# Side-chain recognition between a nanobody and an SgcJ/EcaC family oxidoreductase

Target, an SgcJ/EcaC family oxidoreductase from Streptomyces phaeochromogenes: MGSAGSALPQLKRLIQRQADAWNRGDGTAFANTYAEDAEFITFDGTHLRGRPEMARNFQIYFDHYTKGTRLVFTKVPVTLRYPTPTTAVMITNGCVANPGEPECRPDSHSVQTYVAAHRERGWELVSFQNTRVQNLLPPPRT

Starting binder, a nanobody (VHH): QVQLVESGGGLVQAGGSLRLSCAASGSTISTYTVGWYRQAPGKQRELVAAILGGRIIFYADSVKGRFTLSRDNAKNTVYLQMNSLKPEDTAVYYCNVVMSREYWGQGTQVTVSS

Here is the predicted structure of the unmutated complex.
Amino acid sequence: MGSAGSALPQLKRLIQRQADAWNRGDGTAFANTYAEDAEFITFDGTHLRGRPEMARNFQIYFDHYTKGTRLVFTKVPVTLRYPTPTTAVMITNGCVANPGEPECRPDSHSVQTYVAAHRERGWELVSFQNTRVQNLLPPPRT
Amino acid sequence: QVQLVESGGGLVQAGGSLRLSCAASGSTISTYTVGWYRQAPGKQRELVAAILGGRIIFYADSVKGRFTLSRDNAKNTVYLQMNSLKPEDTAVYYCNVVMSREYWGQGTQVTVSS
């Protein structure tokens, strides 16, 4: 039986590989940290399905939007739960730092949901969603 | 299996306009990443414009402000409106859709004369 202790070390290695791929701008390497059939949802609601779409999309993103930035995980995990013995749900906190800056952009703080499945090769990331932390407008009544 | 057919290429004078179409069959493409690429003789294929994950539109710097990407979901078709064409826009233009694998059209020639 796969155990809770086994998932966290492997999930941390996958997340480190993601940060490394982001930091060097490698879309294929980033997508390869996910299962072939994974579902990926960006902070703005863009839905990418499977490694080929993820790899292409991240390569465009890294070349044109995030060049030189660093992906930072600020808490891993916030939560780690096992709804079944072969399914893990992990919540993390993260942010992005601009080139040459030691701290993250204030508007980039975010919360991630990862879903992982235990398969023949161990734990694989099968779903991801990113929510950017935002201040909402005041309610319409005061 | 997805099939892509590009159309709308041709010969045009500099400053002119063309509208390229990419018609898809075999699967709905409206939520997937769709891109226009071009390849000039002796050069590598380059990305021109794309709809990323069916939501966000990207343009290469060389065409920004001159080219407009749009879609008609009812016709399962993506368009590239090319205005203010320059001789350096001369290339074969290809449509690409990324799903579980990449699908490519056969391309359409655009020639811009000075």

The site on the target comprised a helical surface from Pro52 to Tyr65, a strand bearing Gly45, Thr46, His47 and Arg49, and the loop residue Asp44. The binder approached it with all three CDR loops and part of its framework. Numbering is sequential along each chain, with no antibody scheme applied.

All structures and binding effects here were computed, not measured. Each mutant was built from and compared with the reference, the best design up to that point.

## 1. Position 31

Changing threonine 31 to glycine in CDR1 decreased predicted affinity. Thr31 had hydrogen-bonded to target Arg49 through both side chain and backbone. The mutant had no reliable pose, perhaps because glycine removed the hydroxyl and loosened the loop.

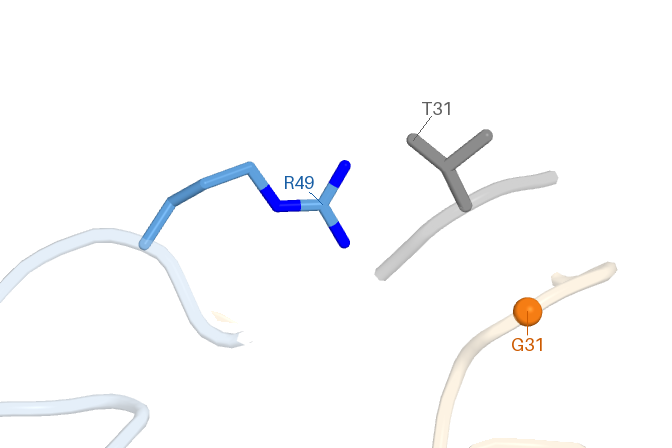
Threonine 31 to glycine beside target Arg49, with the old side chain gray, the new orange and target residues blue. The close-ups each come from a single predicted structure, whose polar contacts are dashed; the discussion ignores those that don't recur across predictions.

## 2. Position 98

The binder with valine 98 to glutamate in CDR3 fell far short of the reference in predicted binding. Val98 had rested against target Pro52, Glu53 and Arg56. No dependable pose emerged; a carboxylate crowded against Glu53 was plausibly too costly, despite the neighboring arginine.

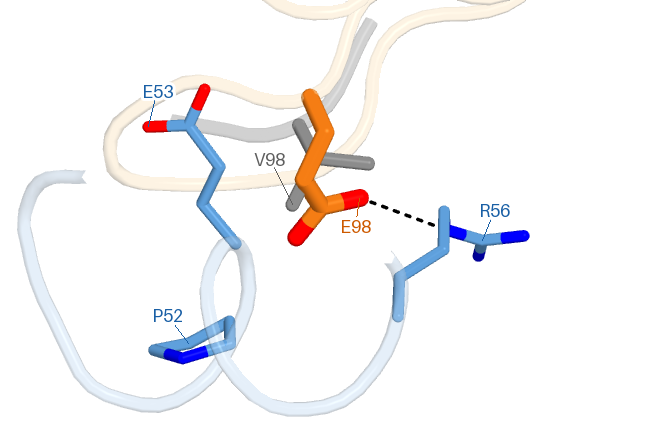
Valine 98 to glutamate, with target Pro52, Glu53 and Arg56.

## 3. Position 56

With isoleucine 56 to lysine in CDR2, the binder was predicted to grip more tightly. Isoleucine had only grazed target Asp44 and Thr46, whereas lysine formed a salt bridge with Asp44, the likely source of the gain. This mutant became the reference.

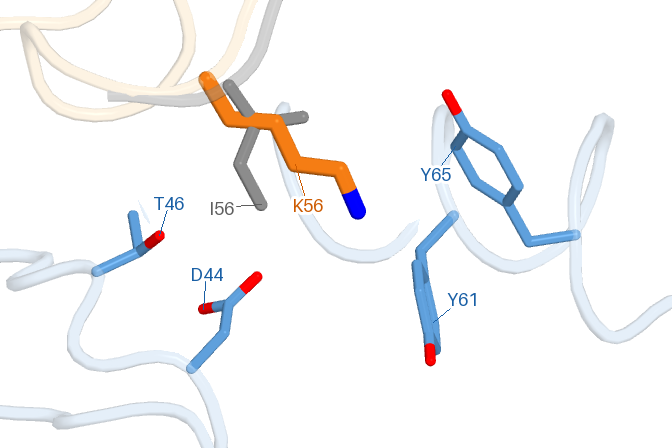
Isoleucine 56 to lysine, with target Asp44, Thr46, Tyr61 and Tyr65.

## 4. Position 98

Engineered into the reference, valine 98 to isoleucine tightened modeled binding. The larger side chain lay against target Glu53 and Arg56, though no longer Pro52. The interface also shifted: binder Thr33 released target Glu53, binder Tyr32 settled against it, and binder Leu52 and Lys56 reached target Tyr65. The added carbon apparently favored a better seating, and the edit was kept.

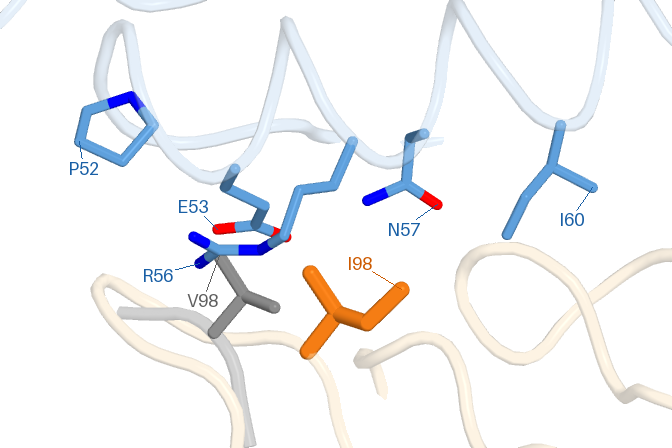
Valine 98 to isoleucine, with target Pro52, Glu53, Arg56, Asn57 and Ile60.

## 5. Position 31

The modeled complex suggested that threonine 31 to arginine left binding essentially unchanged. Arginine gained a salt bridge to target Glu53 and a hydrogen bond to the target's His47 backbone. However, it gave up threonine's hydrogen bonds to target Arg49 and lay against that like charge, while binder Tyr32 lost touch with Arg49. Gains and costs seemingly canceled, and the reference stood.

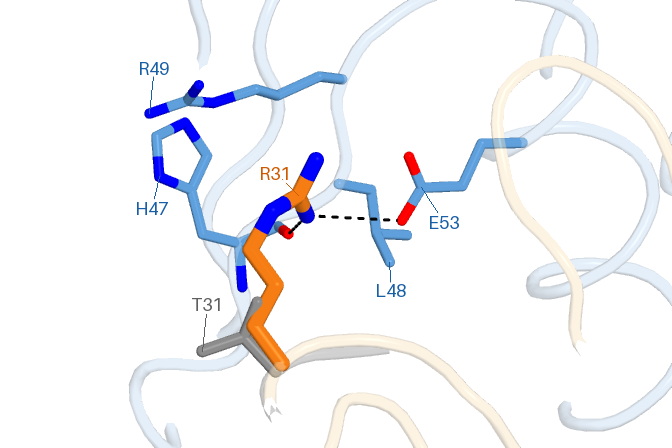
Threonine 31 to arginine, with target His47, Leu48, Arg49 and Glu53.

## 6. Positions 32, 53 and 57

Once tyrosine 32 to lysine, glycine 53 to serine and isoleucine 57 to leucine were introduced, the nanobody became a weaker predicted binder. Lys32 replaced ring packing on target Arg49 and Glu53 with a salt bridge to Glu53, while both CDR2 positions remained peripheral. Binder Thr31 lost its bonds to Arg49, and binder Phe58 left target Tyr65. These losses may have outweighed the new ion pair, but no single edit could be blamed.

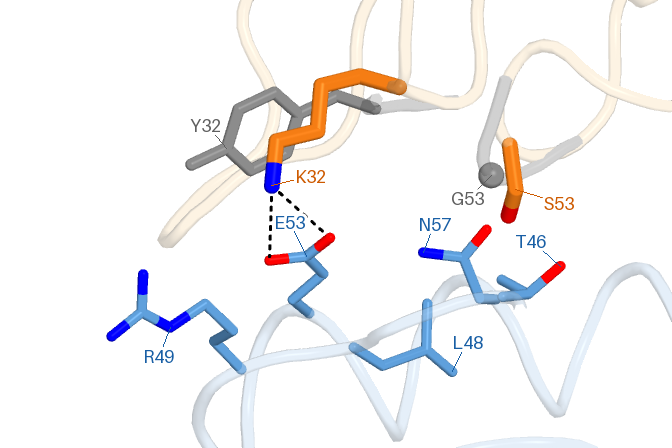
Tyrosine 32 to lysine and glycine 53 to serine, with target Thr46, Leu48, Arg49, Glu53 and Asn57.

## 7. Position 101

Predicted affinity decreased with arginine 101 to tyrosine in CDR3. Neither residue touched the target consistently, so the effect was presumably indirect. The shift seen in mutant 4 reversed: binder Thr33 returned to target Glu53, while binder Tyr32 left it and binder Leu52 and Lys56 left target Tyr65.

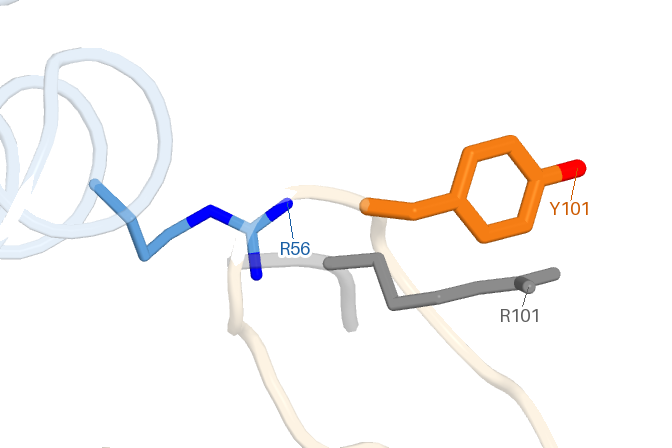
Arginine 101 to tyrosine, with target Arg56.

## 8. Position 58

The binder with phenylalanine 58 to leucine in CDR2 matched the reference in predicted binding. Both side chains nestled against target His64 and Tyr65, suggesting that nonpolar bulk sufficed without an aromatic ring. Phenylalanine was retained.

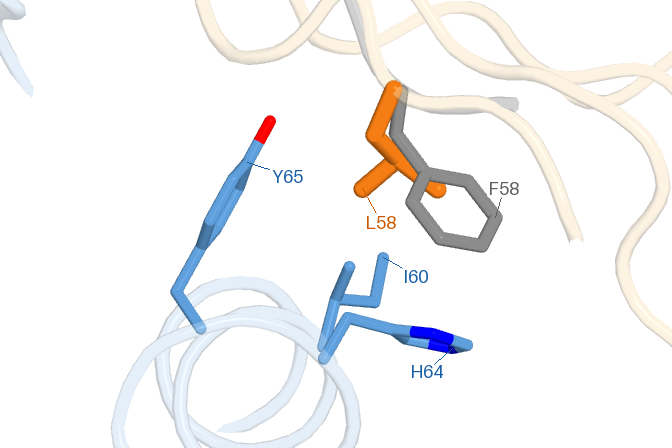
Phenylalanine 58 to leucine, with target Ile60, His64 and Tyr65.

## 9. Positions 53, 55 and 58

With glycine 53 to aspartate, arginine 55 to asparagine and phenylalanine 58 to histidine, the expected grip was far looser, and no pose was trustworthy. Arg55 had hydrogen-bonded to the target's Asp44 backbone and lain along Gly45 and Thr46. Shortening it, adding an acid nearby and making position 58 more polar could each have contributed.

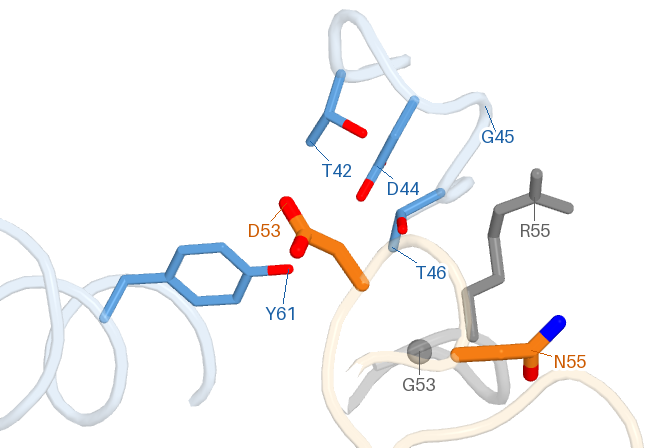
Glycine 53 to aspartate and arginine 55 to asparagine, overlaid on the reference pose, with target Thr42, Asp44, Gly45, Thr46 and Tyr61.

## 10. Positions 31, 100 and 101

Together, threonine 31 to arginine, serine 100 to asparagine and arginine 101 to lysine tightened predicted binding. Arg31 made the same exchange as in mutant 5, engaging target His47 and Glu53. Position 100 still only brushed target Pro52, and position 101 had no lasting partner. Because Arg31 alone had been neutral, the CDR3 edits probably contributed, though the contacts did not show how. This mutant became the reference.

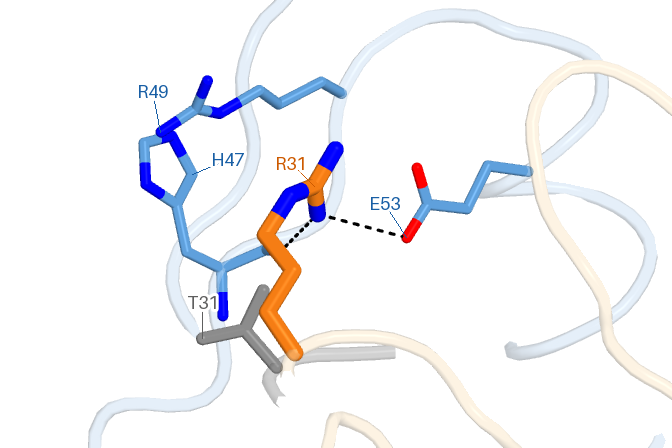
Threonine 31 to arginine, with target His47, Arg49 and Glu53.

## 11. Position 33

Modeling suggested that threonine 33 to serine in CDR1 loosened binding. The hydrogen bond to target Asn57 survived, and binder Leu52 gained contact with target Ile60. The contacts left the decline unexplained, although threonine's methyl may have steadied the hydroxyl.

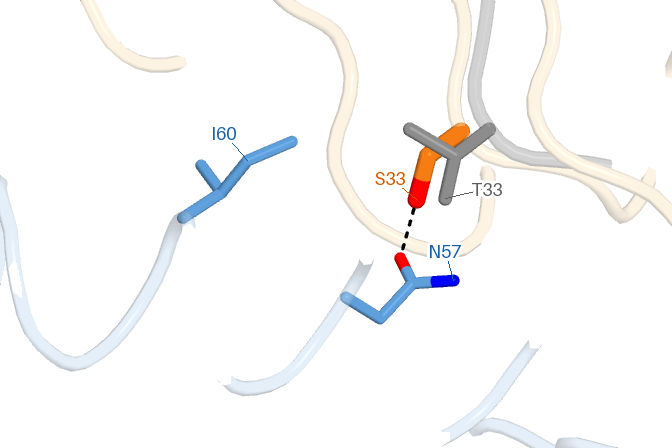
Threonine 33 to serine, with target Asn57 and Ile60.

## 12. Position 58

After phenylalanine 58 to tyrosine, the nanobody was predicted to be neither a tighter nor a weaker binder. The ring stayed against target His64 and Tyr65 and added a hydrogen bond to His64, which perhaps merely replaced one to water. The edit was not adopted.

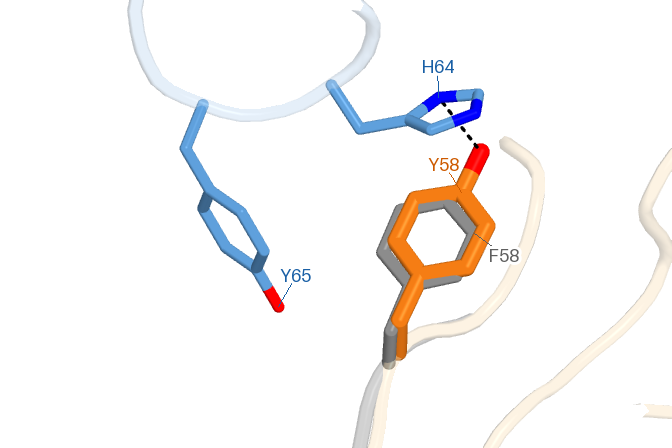
Phenylalanine 58 to tyrosine, with target His64 and Tyr65.

## 13. Position 99

Computed affinity dropped sharply with methionine 99 to asparagine in CDR3. Both residues only skirted target Pro52 and Glu53, with asparagine also nearing Arg49. Elsewhere, binder Thr33 replaced Tyr32 at target Glu53, binder Leu52 left target Tyr65, and binder Glu102 lost its packing against target Arg56. Asparagine may have reshaped the loop.

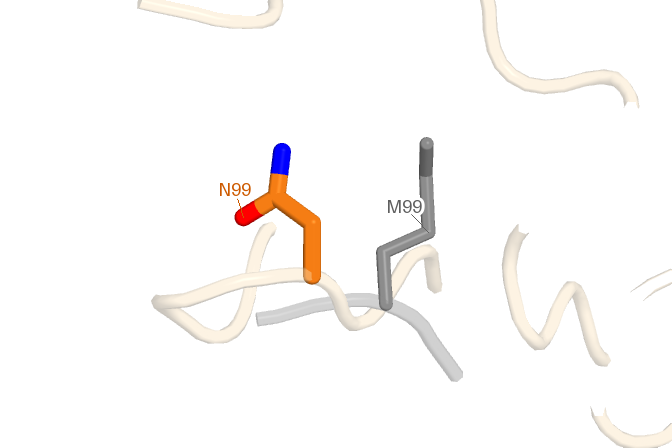
Methionine 99 to asparagine, with no target residue near enough to draw.

## 14. Position 99

The binder with methionine 99 to threonine equaled the reference in modeled binding. Faint contact with target Pro52 and Glu53 persisted, and nothing else shifted. Neither lost length nor polarity alone therefore seemed to explain asparagine's penalty. Methionine stayed.

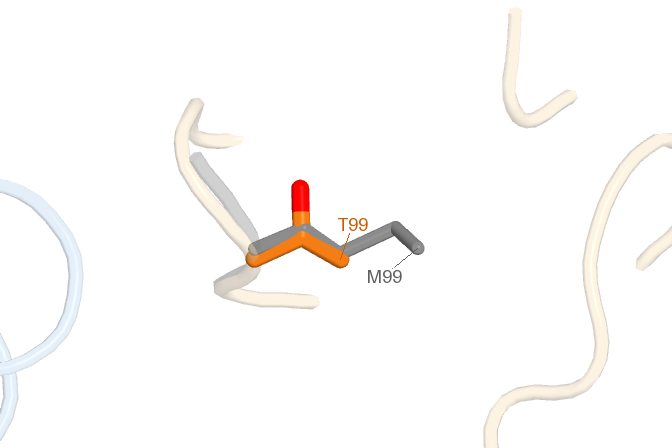
Methionine 99 to threonine, with no target residue near enough to draw.

## 15. Position 102

Once glutamate 102 to arginine was made in CDR3, the predicted grip was much looser. Glu102 had lain against target Arg56 in a salt bridge. Reversing the charge likely turned attraction into repulsion, and the mutant found no credible pose.

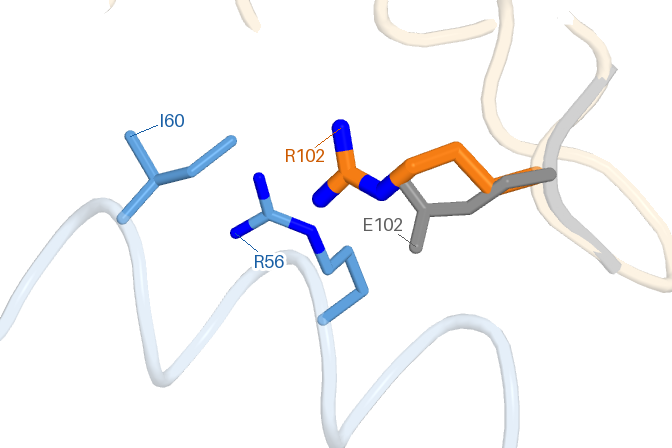
Glutamate 102 to arginine, overlaid on the reference pose, with target Arg56 and Ile60.

## 16. Positions 32, 55 and 58

Combining tyrosine 32 to tryptophan, arginine 55 to tyrosine and phenylalanine 58 to histidine greatly loosened predicted binding. Trp32 added contact with target Arg49, and His58 reached target Ile60 and hydrogen-bonded to Tyr65. However, Tyr55 lost arginine's hold on target Asp44, Gly45 and Thr46, and binder Arg31 lost its bonds to target His47 and Glu53, with binder Thr33 returning to Glu53. As in mutant 9, the edits' effects could not be separated.

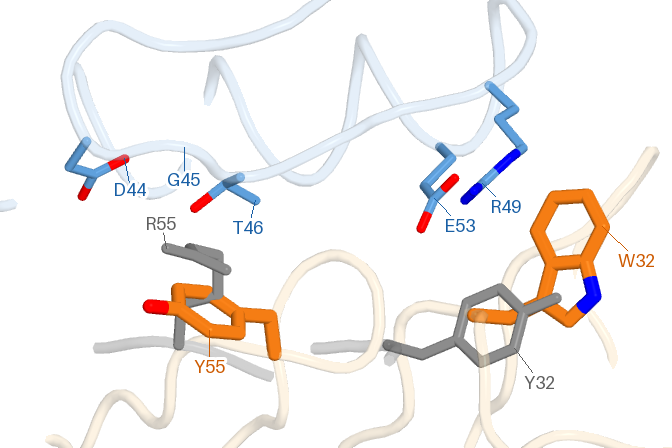
Arginine 55 to tyrosine and tyrosine 32 to tryptophan, with target Asp44, Gly45, Thr46, Arg49 and Glu53.

## 17. Position 98

The modeled complex suggested that isoleucine 98 to leucine severely weakened binding. Leucine still lay against target Glu53 and Arg56, but CDR1 rearranged. Binder Arg31 exchanged its bonds to target His47 and Glu53 for a backbone bond to Arg49, and binder Thr33 displaced Tyr32 at Glu53. Since the two residues are isomers, the position of the branch probably mattered.

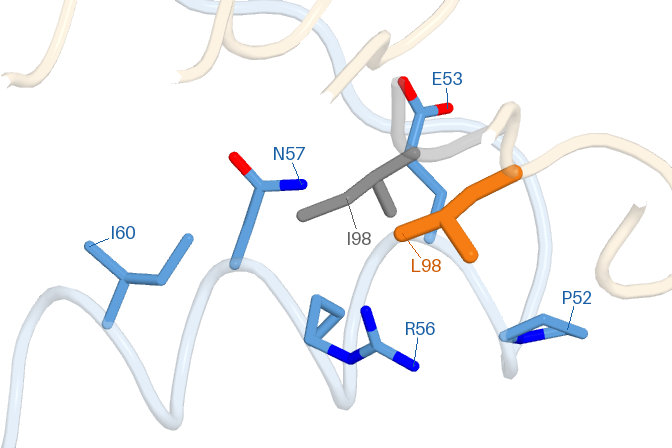
Isoleucine 98 to leucine, with target Pro52, Glu53, Arg56, Asn57 and Ile60.

## What the target favored

The best design was mutant 10, carrying Arg31, Lys56, Ile98, Asn100 and Lys101. It was predicted to bind far better than the starting nanobody, with moderate confidence in its interface.

Final binder: QVQLVESGGGLVQAGGSLRLSCAASGSTISRYTVGWYRQAPGKQRELVAAILGGRKIFYADSVKGRFTLSRDNAKNTVYLQMNSLKPEDTAVYYCNVIMNKEYWGQGTQVTVSS

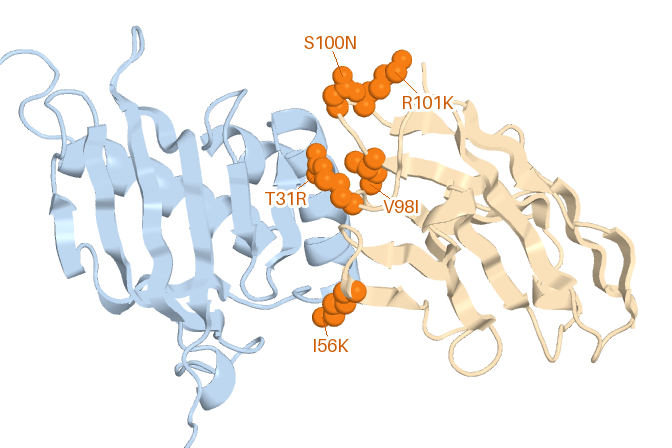
The whole final complex, with the target pale blue, the binder pale orange and side chains differing from the start as orange spheres.

The predictions favored a nonpolar, beta-branched residue at binder position 98, preferably isoleucine, against target Glu53 and Arg56. They also favored glutamate at 102 to pair with Arg56, which binder Tyr37 hydrogen-bonded as well.

In CDR1, they supported threonine or arginine at 31, tyrosine at 32 against target Glu53, and threonine at 33 facing target Asn57. In CDR2, lysine was preferred at 56, although in the final model it lay against target Tyr65 without its earlier salt bridge. Arg55 appeared worth keeping beside target Asp44, though it was never edited alone. Position 58 accepted phenylalanine, leucine or tyrosine against target His64 and Tyr65.

The predictions argued against glycine at binder position 31, serine at 33, glutamate or leucine at 98, asparagine at 99, tyrosine at 101 and arginine at 102. Several weaker mutants drew binder Thr33 back to target Glu53 at the expense of other contacts, so an added hydrogen bond was best judged by what the rest of the interface gave up.